How does an antibody take hold of a surface where methionine, glycine and proline sit right beside lysine and aspartate? It has to cover the nonpolar parts while leaving the charges either water or a partner. That was the problem posed by this ABM domain-containing protein, at a site made of a helix, the loop following it and neighboring strands.

The target sequence was: MYARITHVKMTDVKAAVERINENKHLMTEMTGWISSRIVQVSDDEAMGIGFFQTKEDYEASEEQFGKIMGVMKDFMAGPPDVKSGNVLFHHEA

The starting antibody Fv had these heavy and light variable domains: VH: EVQLVQSGAEVKKPGESLRISCKGSGYTFTSYSITWVRQMPGKGLEWMGRIDPKRSITNYSPSFQGHVTISADKSISTAYLQWSSLKASDTAMYYCARPLNKKRLVPAYWGQGTLVTVSS VL: DIQMTQSPSSLSASVGDRVTITCRASQSFFSFYNWYQQKPGKAPKLLIYADKKLQSGVPSRFSGSGSGTDFTLTISSLQPEDFATYYCQQWVSPPLRTFGQGTKVEIK

The predicted pose of the binder on its target:
């Protein structure tokens, strides 16, 4: 399991999330995508975590991720800070 | 009025150390990152790196990682660009820049530049 | 690593000419494209940010357009004060904030 972690400075976090909710189909088009969460970490900052079956699936998702970020571009103060890595611990309720 | 005032021109020899400065005024210094840009004589602009002075977080271009140190002293609203050992290829104009505002983080306020000349 | 290619590297034009400068990224990343003007001995001046948004105080003859990896700065009717060097910048996550090599616009 592999994850993309995205930190974004936003001009309007609520509007960005609304735009993503209107375009959720873009995520389902990524082969091997498992789930995503977006967390508001301050008034003007959001962090997203997307999970993929494999690193190869994550790498193949980069073009589609650009389209997803493009949906929110008008609400971003600047480009995202993106990190990725292997998921070392996974436990569900 | 937002201003970035850089230290004066420097003439140095290879192997010497140097620290140049960028002093911000007219705004809360810790609220904005400072970006450093190099311009070699007759050449284009090169993004070197940035510092978030509130958190002391730096990011470097791969071309400059390990070759320069970016730092800040928030008590005097000043960012620094530093070399431990200058090379002749460090001869260039160096600019600092600050974001336009909180909603548009594009660098828009620029210092006047610091000319660094490194020659034998 | 991302490389930015501006075309042309230089051009000669007359006052009143329409000038088009292109910028092409080597890779398709989500990014913001900025455009700067620089005159000899002066710091760069922001013209266009976030692909097409005009900075305050910049004349409306300047415009930005494009998508993906291909972006364009247009000067609709060149003025005497527009003779300068123009830089695009691909503004992505750190450390990938690369300028194009520049386009010098000279008087014909």
């Amino acid at each position: 399991m592999y994850a993309r972690i995205t930190h974004v400075k936003m001009t309007d976090v609520k509007a960005a999330v609304e735009r993503i909710n209107e375009n959720k189909h873009l995520m389902t088009e990524m082969t091997g995508w498992i789930s995503s969460r977006i967390v508001q970490v301050s008034d003007d900052e959001a962090m997203g975590i997307g999970f993929f079956q494999t690193k190869e699936d994550y790498e193949a998702s980069e073009e589609q991720f650009g389209k997803i970020m493009g949906v929110m571009k008008d609400f971003m103060a600047g480009p995202p800070d993106v990190k990725s890595g292997n998921v070392l611990f996974h436990h569900e309720a | 009025e937002v201003q970035l005032v850089q230290s004066g021109a420097e003439v140095k020899k290879p192997g010497e150390s140097l620290r140049i400065s960028c002093k911000g005024s007219g705004y809360t210094f810790t609220s904005y990152s400072i970006t450093w840009v190099r311009q070699m004589p007759g050449k284009g602009l090169e993004w070197m790196g940035r510092i978030d002075p509130k958190r002391s977080i730096t990011n470097y271009s791969p071309s400059f990682q390990g070759h320069v140190t970016i730092s800040a002293d928030k008590s005097i609203s000043t960012a620094y660009l530093q070399w431990s050992s200058l090379k002749a290829s460090d001869t260039a104009m160096y600019y600092c820049a600050r974001p336009l505002n909180k909603k548009r983080l594009v660098p828009a306020y620029w210092g006047q530049g610091t000319l660094v000349t490194v020659s034998s | 690593d991302i490389q930015m290619t501006q075309s042309p590297s230089s051009l000669s034009a007359s006052v009143g000419d329409r000038v088009t400068i292109t910028c092409r990224a080597s890779q398709s990343f989500f990014s913001f494209y900025n455009w700067y003007q620089q005159k000899p001995g002066k710091a760069p001046k922001l013209l266009i940010y976030a692909d097409k948004k005009l900075q305050s105080g910049v004349p409306s003859r300047f415009s930005g357009s494009g998508s993906g990896t291909d972006f364009t700065l247009t000067i609709s009717s060149l003025q005497p004060e527009d003779f300068a060097t123009y830089y695009c910048q691909q503004w992505v996550s750190p450390p990938l904030r690369t300028f194009g090599q520049g386009t010098k616009v000279e008087i014909k």

All structures and binding changes here came from computational prediction, with nothing measured at the bench. Numbering runs sequentially along each chain, not by an antibody scheme. Antibody residues are marked heavy or light, and all others belong to the target.

The first mutant was heavy L105Q, in CDR-H3, where the leucine lay against target Lys9 and Ala77 and shared a backbone hydrogen bond with Ala77. The predicted effect was neutral, so the starting design remained the running best. The glutamine kept no stable contact, while light Phe30 picked up Pro79. Apparently the leucine's contacts were dispensable or could be offset.

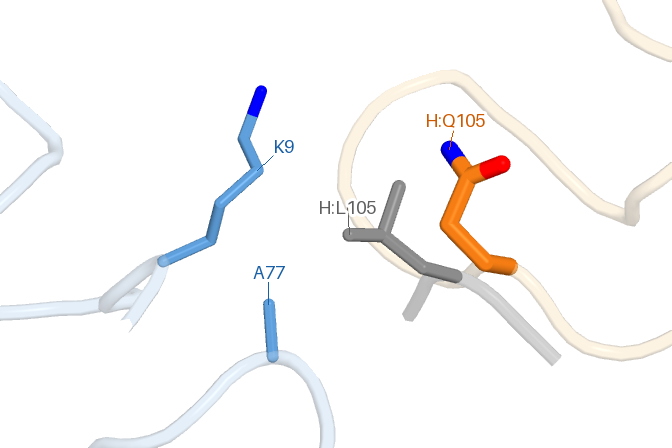
Heavy L105Q is shown with the old side chain in gray, the new one in orange, and target Lys9 and Ala77 in blue. In every panel, a dashed line is a polar contact in that particular model; only those that persist from model to model count as bonds in the text.

Next came heavy K103L/light F30Y. The lysine had touched Thr11, and the phenylalanine, in CDR-L1, had nestled among Met69, Gly70, Lys73, Met76 and Pro80. This was a poorer predicted binder. It could not be placed reliably on the target, and neither substitution could be singled out.

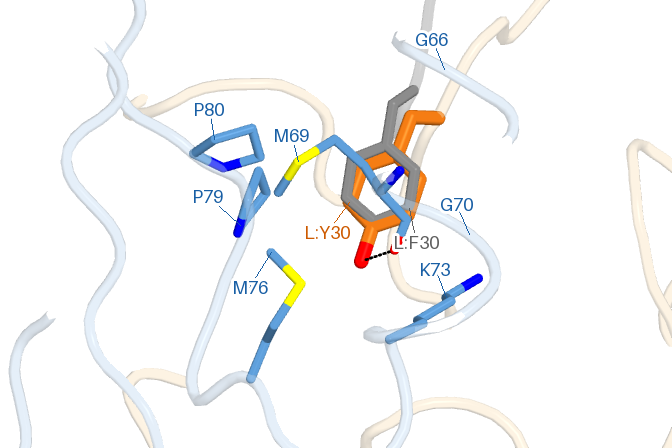
Light F30Y is shown with target residues including Met69, Gly70, Lys73, Met76 and Pro80.

Light F30R changed only that phenylalanine, which spanned the target's helix and loop. The predicted effect was strongly negative. No dependable binding arrangement emerged, but a positive charge probably suited neither the methionines nor nearby Lys73.

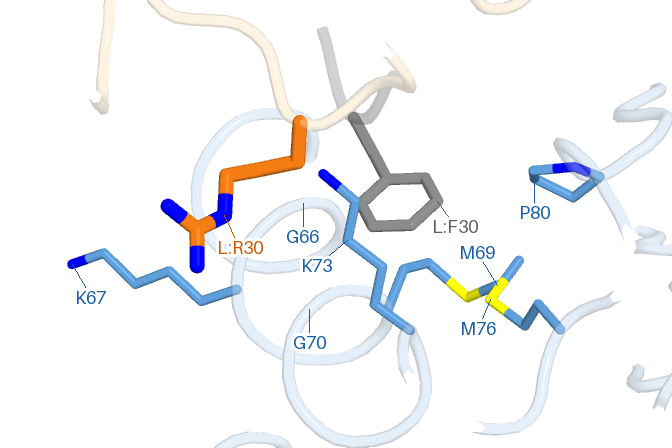
Light F30R is overlaid on the earlier design's pose, near target Met69, Lys73, Met76 and Pro80.

Heavy R104F/L105D replaced an arginine that only grazed Ala77, along with the leucine beside Lys9 and Ala77. The pair gave a better predicted binder and became the running best. Heavy Phe104 rested on Thr11 and Ala77, while the aspartate made no lasting contact. Elsewhere, light Phe29 reached Glu62 and Glu63, and light Ser93 met Pro79. The new ring plausibly improved packing, although its contribution was never separated from the aspartate's.

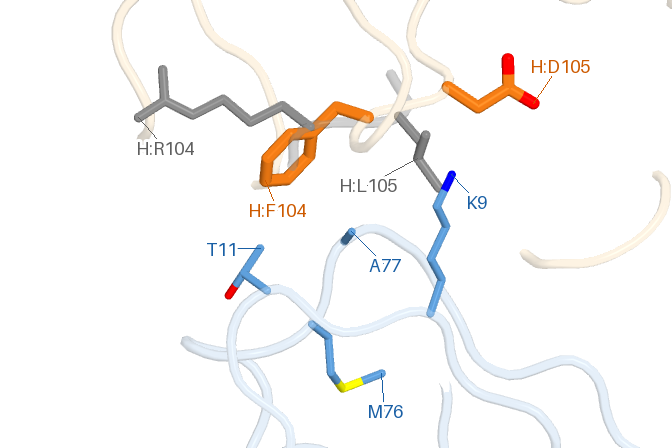
Heavy R104F/L105D is shown with target Lys9, Thr11, Met76 and Ala77.

Light F29L exchanged the ring now lying against Glu62 and Glu63 for a smaller, branched side chain. The result was a much poorer predicted binder, with no trustworthy placement. The ring may have mattered for those contacts or for shaping CDR-L1.

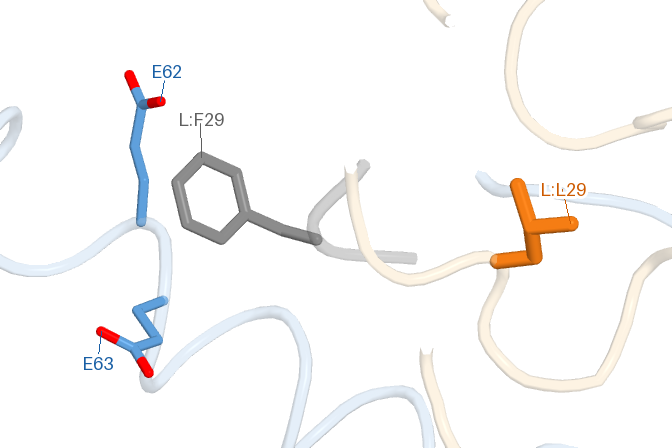
Light F29L is overlaid on the earlier design's pose, beside target Glu62 and Glu63.

In CDR-L3, light W91E replaced a tryptophan that covered Gly78 and Pro79. The predicted effect was positive, and the substitution joined the running best. The glutamate still touched Pro79, and heavy Lys103 gained packing and a salt bridge with Asp44. Light Phe29 lost Glu62 and Glu63, and light Ser93 lost Pro79. Removing the bulky ring may have let the antibody settle differently.

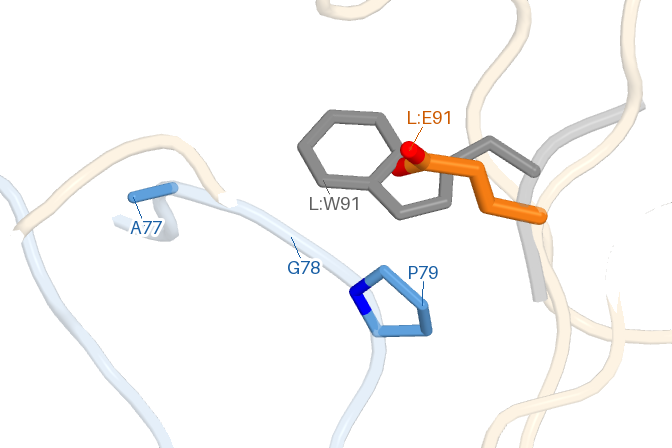
Light W91E is shown with target Ala77, Gly78 and Pro79.

Light V92L lengthened a side chain that just brushed Pro79. Predicted binding hardly moved, and the valine stayed. Leucine made equally little contact, suggesting a peripheral position. Light Pro94 reached Asp81, while heavy Lys103 lost its salt bridge.

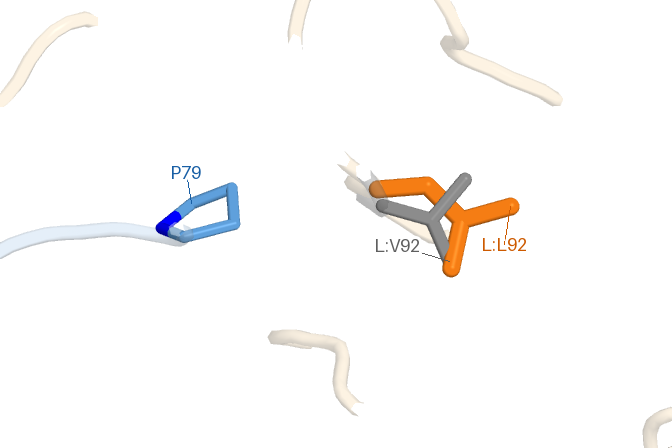
Light V92L is shown beside target Pro79.

In CDR-L2, light D51Y replaced the aspartate that formed a salt bridge with Lys73. The predicted effect was large and negative. Tyrosine leaned on Lys73 and hydrogen-bonded to Asp74, which also paired with light Lys52. Light Phe29 reached Gly66, light Phe30 traded Gly70 and Lys73 for Phe65, and the salt bridge to Asp44 disappeared. The new contacts apparently could not make up for the lost charge pairs and altered helix packing.

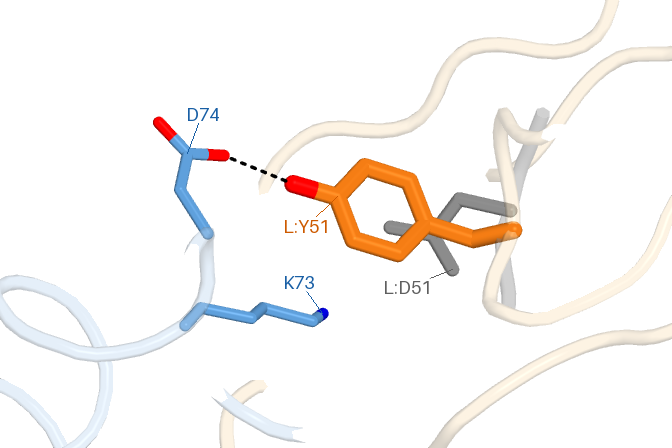
Light D51Y is shown with target Lys73 and Asp74.

Heavy K102I altered a residue whose backbone hydrogen-bonded to Lys9. The predicted effect was negligible, leaving the running best unchanged. Isoleucine kept the bond, as one might expect of a main-chain interaction.

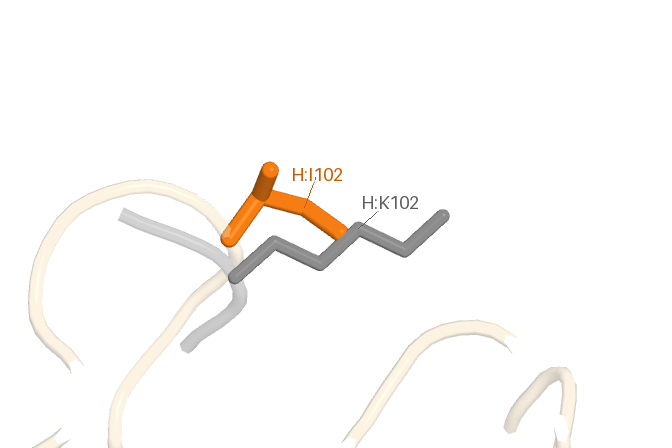
Heavy K102I is shown with no target residue near enough to draw.

Light S93V replaced a serine that now touched Pro80 and hydrogen-bonded to its backbone. This mutant was a far poorer predicted binder. Valine preserved the packing but, having no hydroxyl, lost the bond, which was the likely cost.

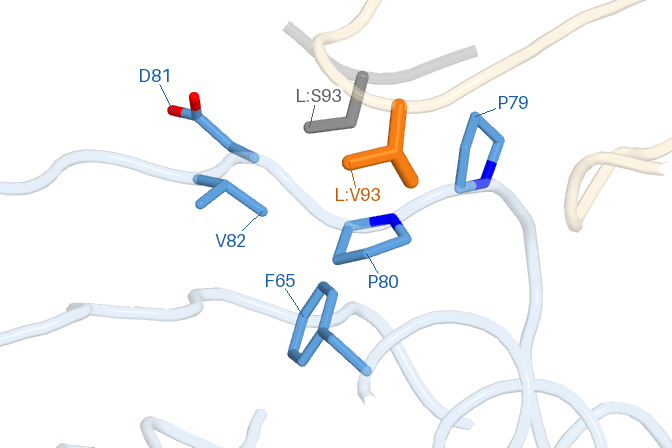
Light S93V is shown with target Phe65, Pro79, Pro80, Asp81 and Val82.

Heavy V106A/light F30Y changed a valine with no consistent target contact and the ring seated among Met69, Gly70, Lys73, Met76 and Pro80. Together they had a negative predicted effect. The alanine stayed out of contact, and the tyrosine touched only Phe65 and Pro80. Light Lys52 paired with Asp74, but heavy Lys103 left Asp44, and light Ser93 lost its hydrogen bond while gaining Asp81. The added hydroxyl may have displaced the ring, though an indirect effect of the alanine remained possible.

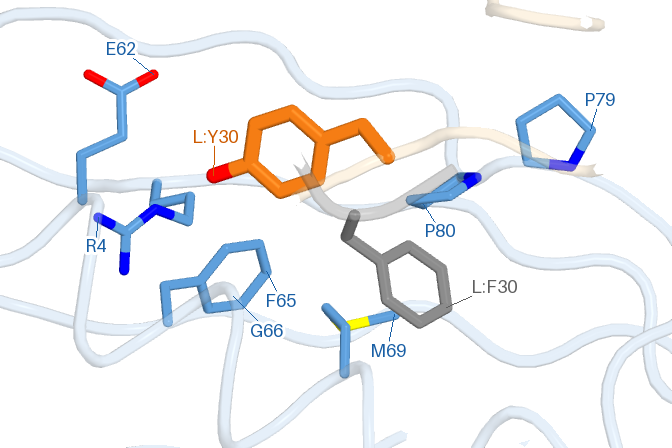
Light F30Y is shown with target residues including Phe65, Met69, Pro79 and Pro80.

Light F32W enlarged a ring that contacted Lys73, Met76, Gly78 and Pro79. The predicted effect was sharply negative. The complex was too uncertain for its contacts to be read, but tryptophan may have been too big for the space.

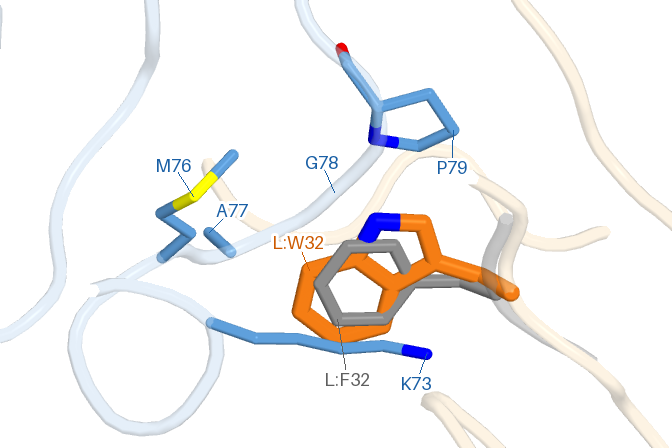
Light F32W is shown with target Lys73, Met76, Ala77, Gly78 and Pro79.

Heavy K103L then appeared alone, replacing a lysine that touched Asp44 and Ala77 and formed a salt bridge with the former. It made a better predicted binder and was carried forward. Leucine fitted against Lys9, Thr11, Asp44 and Ala77. Broader packing, perhaps with less repulsion from Lys9, seemed to outweigh the salt bridge. This cast suspicion on light F30Y in their earlier pairing, although the background had since changed.

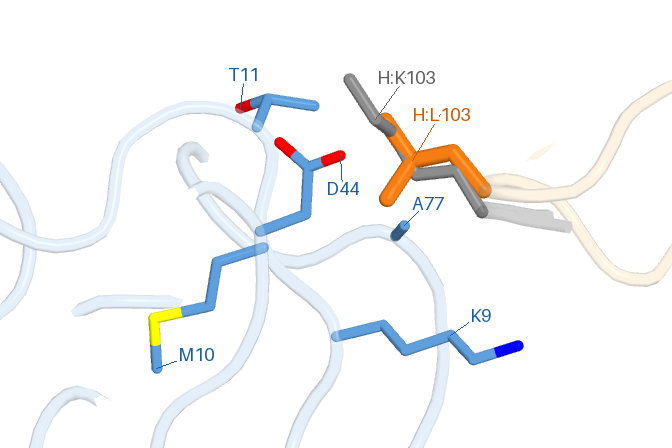
Heavy K103L is shown with target Lys9, Met10, Thr11, Asp44 and Ala77.

Heavy R55N/light F30Y replaced a CDR-H2 arginine with no regular target partner and the phenylalanine contacting Met69, Gly70, Lys73, Met76, Pro79 and Pro80. The predicted effect was negative. The asparagine found no partner either, and light Phe29 gained Gly66. The tyrosine retained only Met69 and Pro80 and again reached Phe65. That recurring shift suggested a poorly accommodated hydroxyl, though tyrosine was never tested alone.

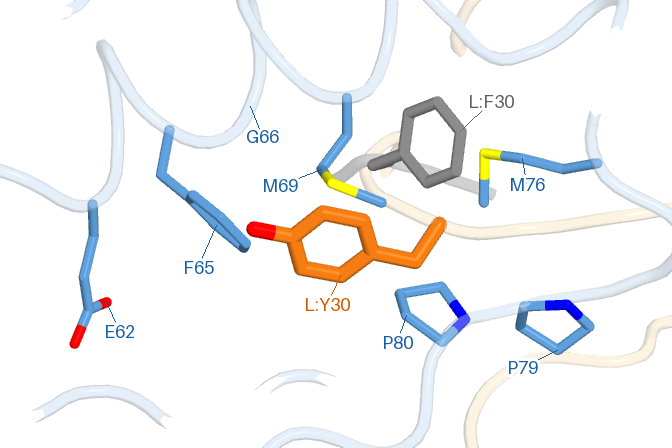
Light F30Y is shown with target residues including Phe65, Gly66, Met69, Met76 and Pro80.

Light F32I/P94V changed the ring against Lys73, Met76, Gly78 and Pro79, plus a proline without persistent contact. A poorer predicted binder resulted. Isoleucine kept the loop contacts but lost Lys73, and the valine added none. Shorter reach could have been responsible, as could a more flexible CDR-L3.

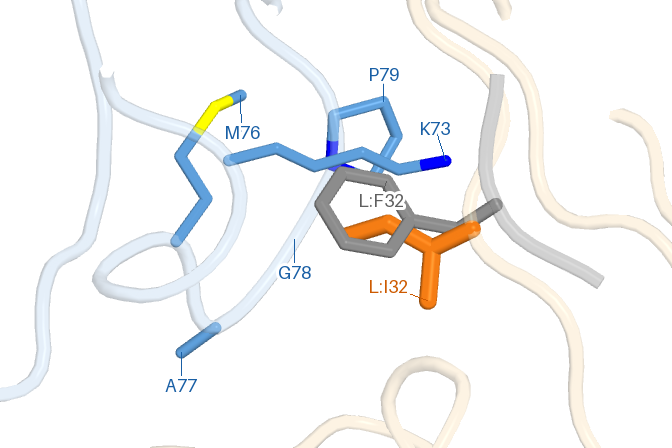
Light F32I is shown with target Lys73, Met76, Ala77, Gly78 and Pro79.

Light F32T put a small polar residue in place of the same ring between Lys73 and the loop. Its predicted effect was negative. Threonine reached only Gly78 and Pro79, and light Ser93 lost its bond to Pro80. With larger and smaller replacements both faring worse, phenylalanine seemed to match the available space.

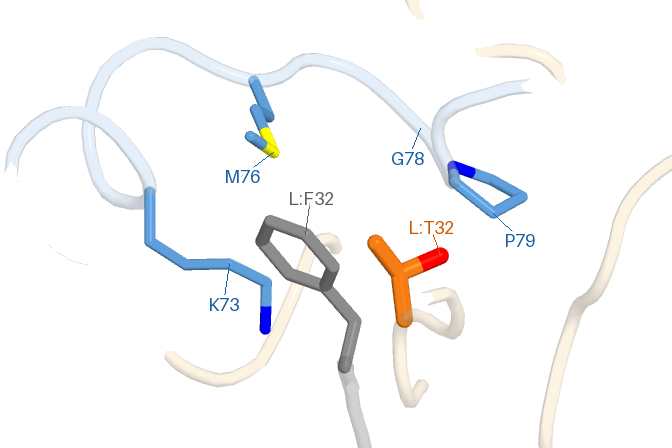
Light F32T is shown with target Lys73, Met76, Gly78 and Pro79.

The best design overall therefore carried heavy K103L/R104F/L105D and light W91E. It was a far better predicted binder than the start, with moderate confidence in its modelled interface.

Its sequence was: VH: EVQLVQSGAEVKKPGESLRISCKGSGYTFTSYSITWVRQMPGKGLEWMGRIDPKRSITNYSPSFQGHVTISADKSISTAYLQWSSLKASDTAMYYCARPLNKLFDVPAYWGQGTLVTVSS VL: DIQMTQSPSSLSASVGDRVTITCRASQSFFSFYNWYQQKPGKAPKLLIYADKKLQSGVPSRFSGSGSGTDFTLTISSLQPEDFATYYCQQEVSPPLRTFGQGTKVEIK

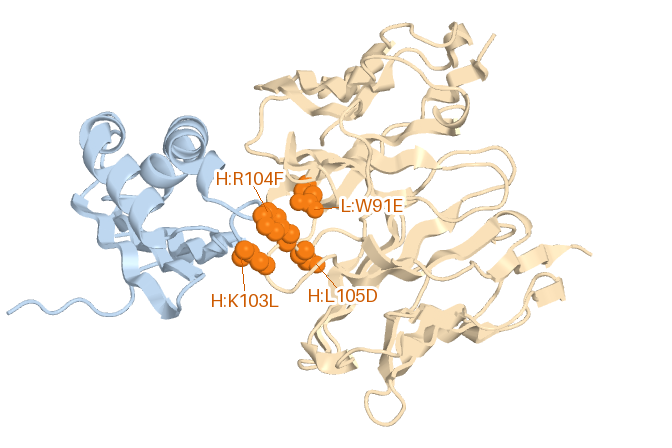
The final complex is shown with the target in pale blue, the antibody in pale orange and the substituted side chains as orange spheres.

So what did this target want? The predictions favored phenylalanines at light positions 30 and 32, covering the helix and loop from Met69 to Pro80. Around them they favored specific polar links: light Asp51 paired with Lys73, and light Ser93 bonded to the backbone of Pro80. The backbones of light Ser31 and heavy Lys102 added hydrogen bonds to Lys73 and Lys9, respectively. Near Thr11 and Ala77, the preference was for nonpolar packing by heavy Leu103 and heavy Phe104, the latter introduced together with heavy Asp105. At light position 91, glutamate did better than tryptophan.

The predictions argued against arginine, and probably tyrosine, at light position 30, against resizing light Phe32, and against trading light Phe29 for leucine. They also disfavored giving up the light Asp51 salt bridge or the light Ser93 hydrogen bond, even when the replacement still touched the target.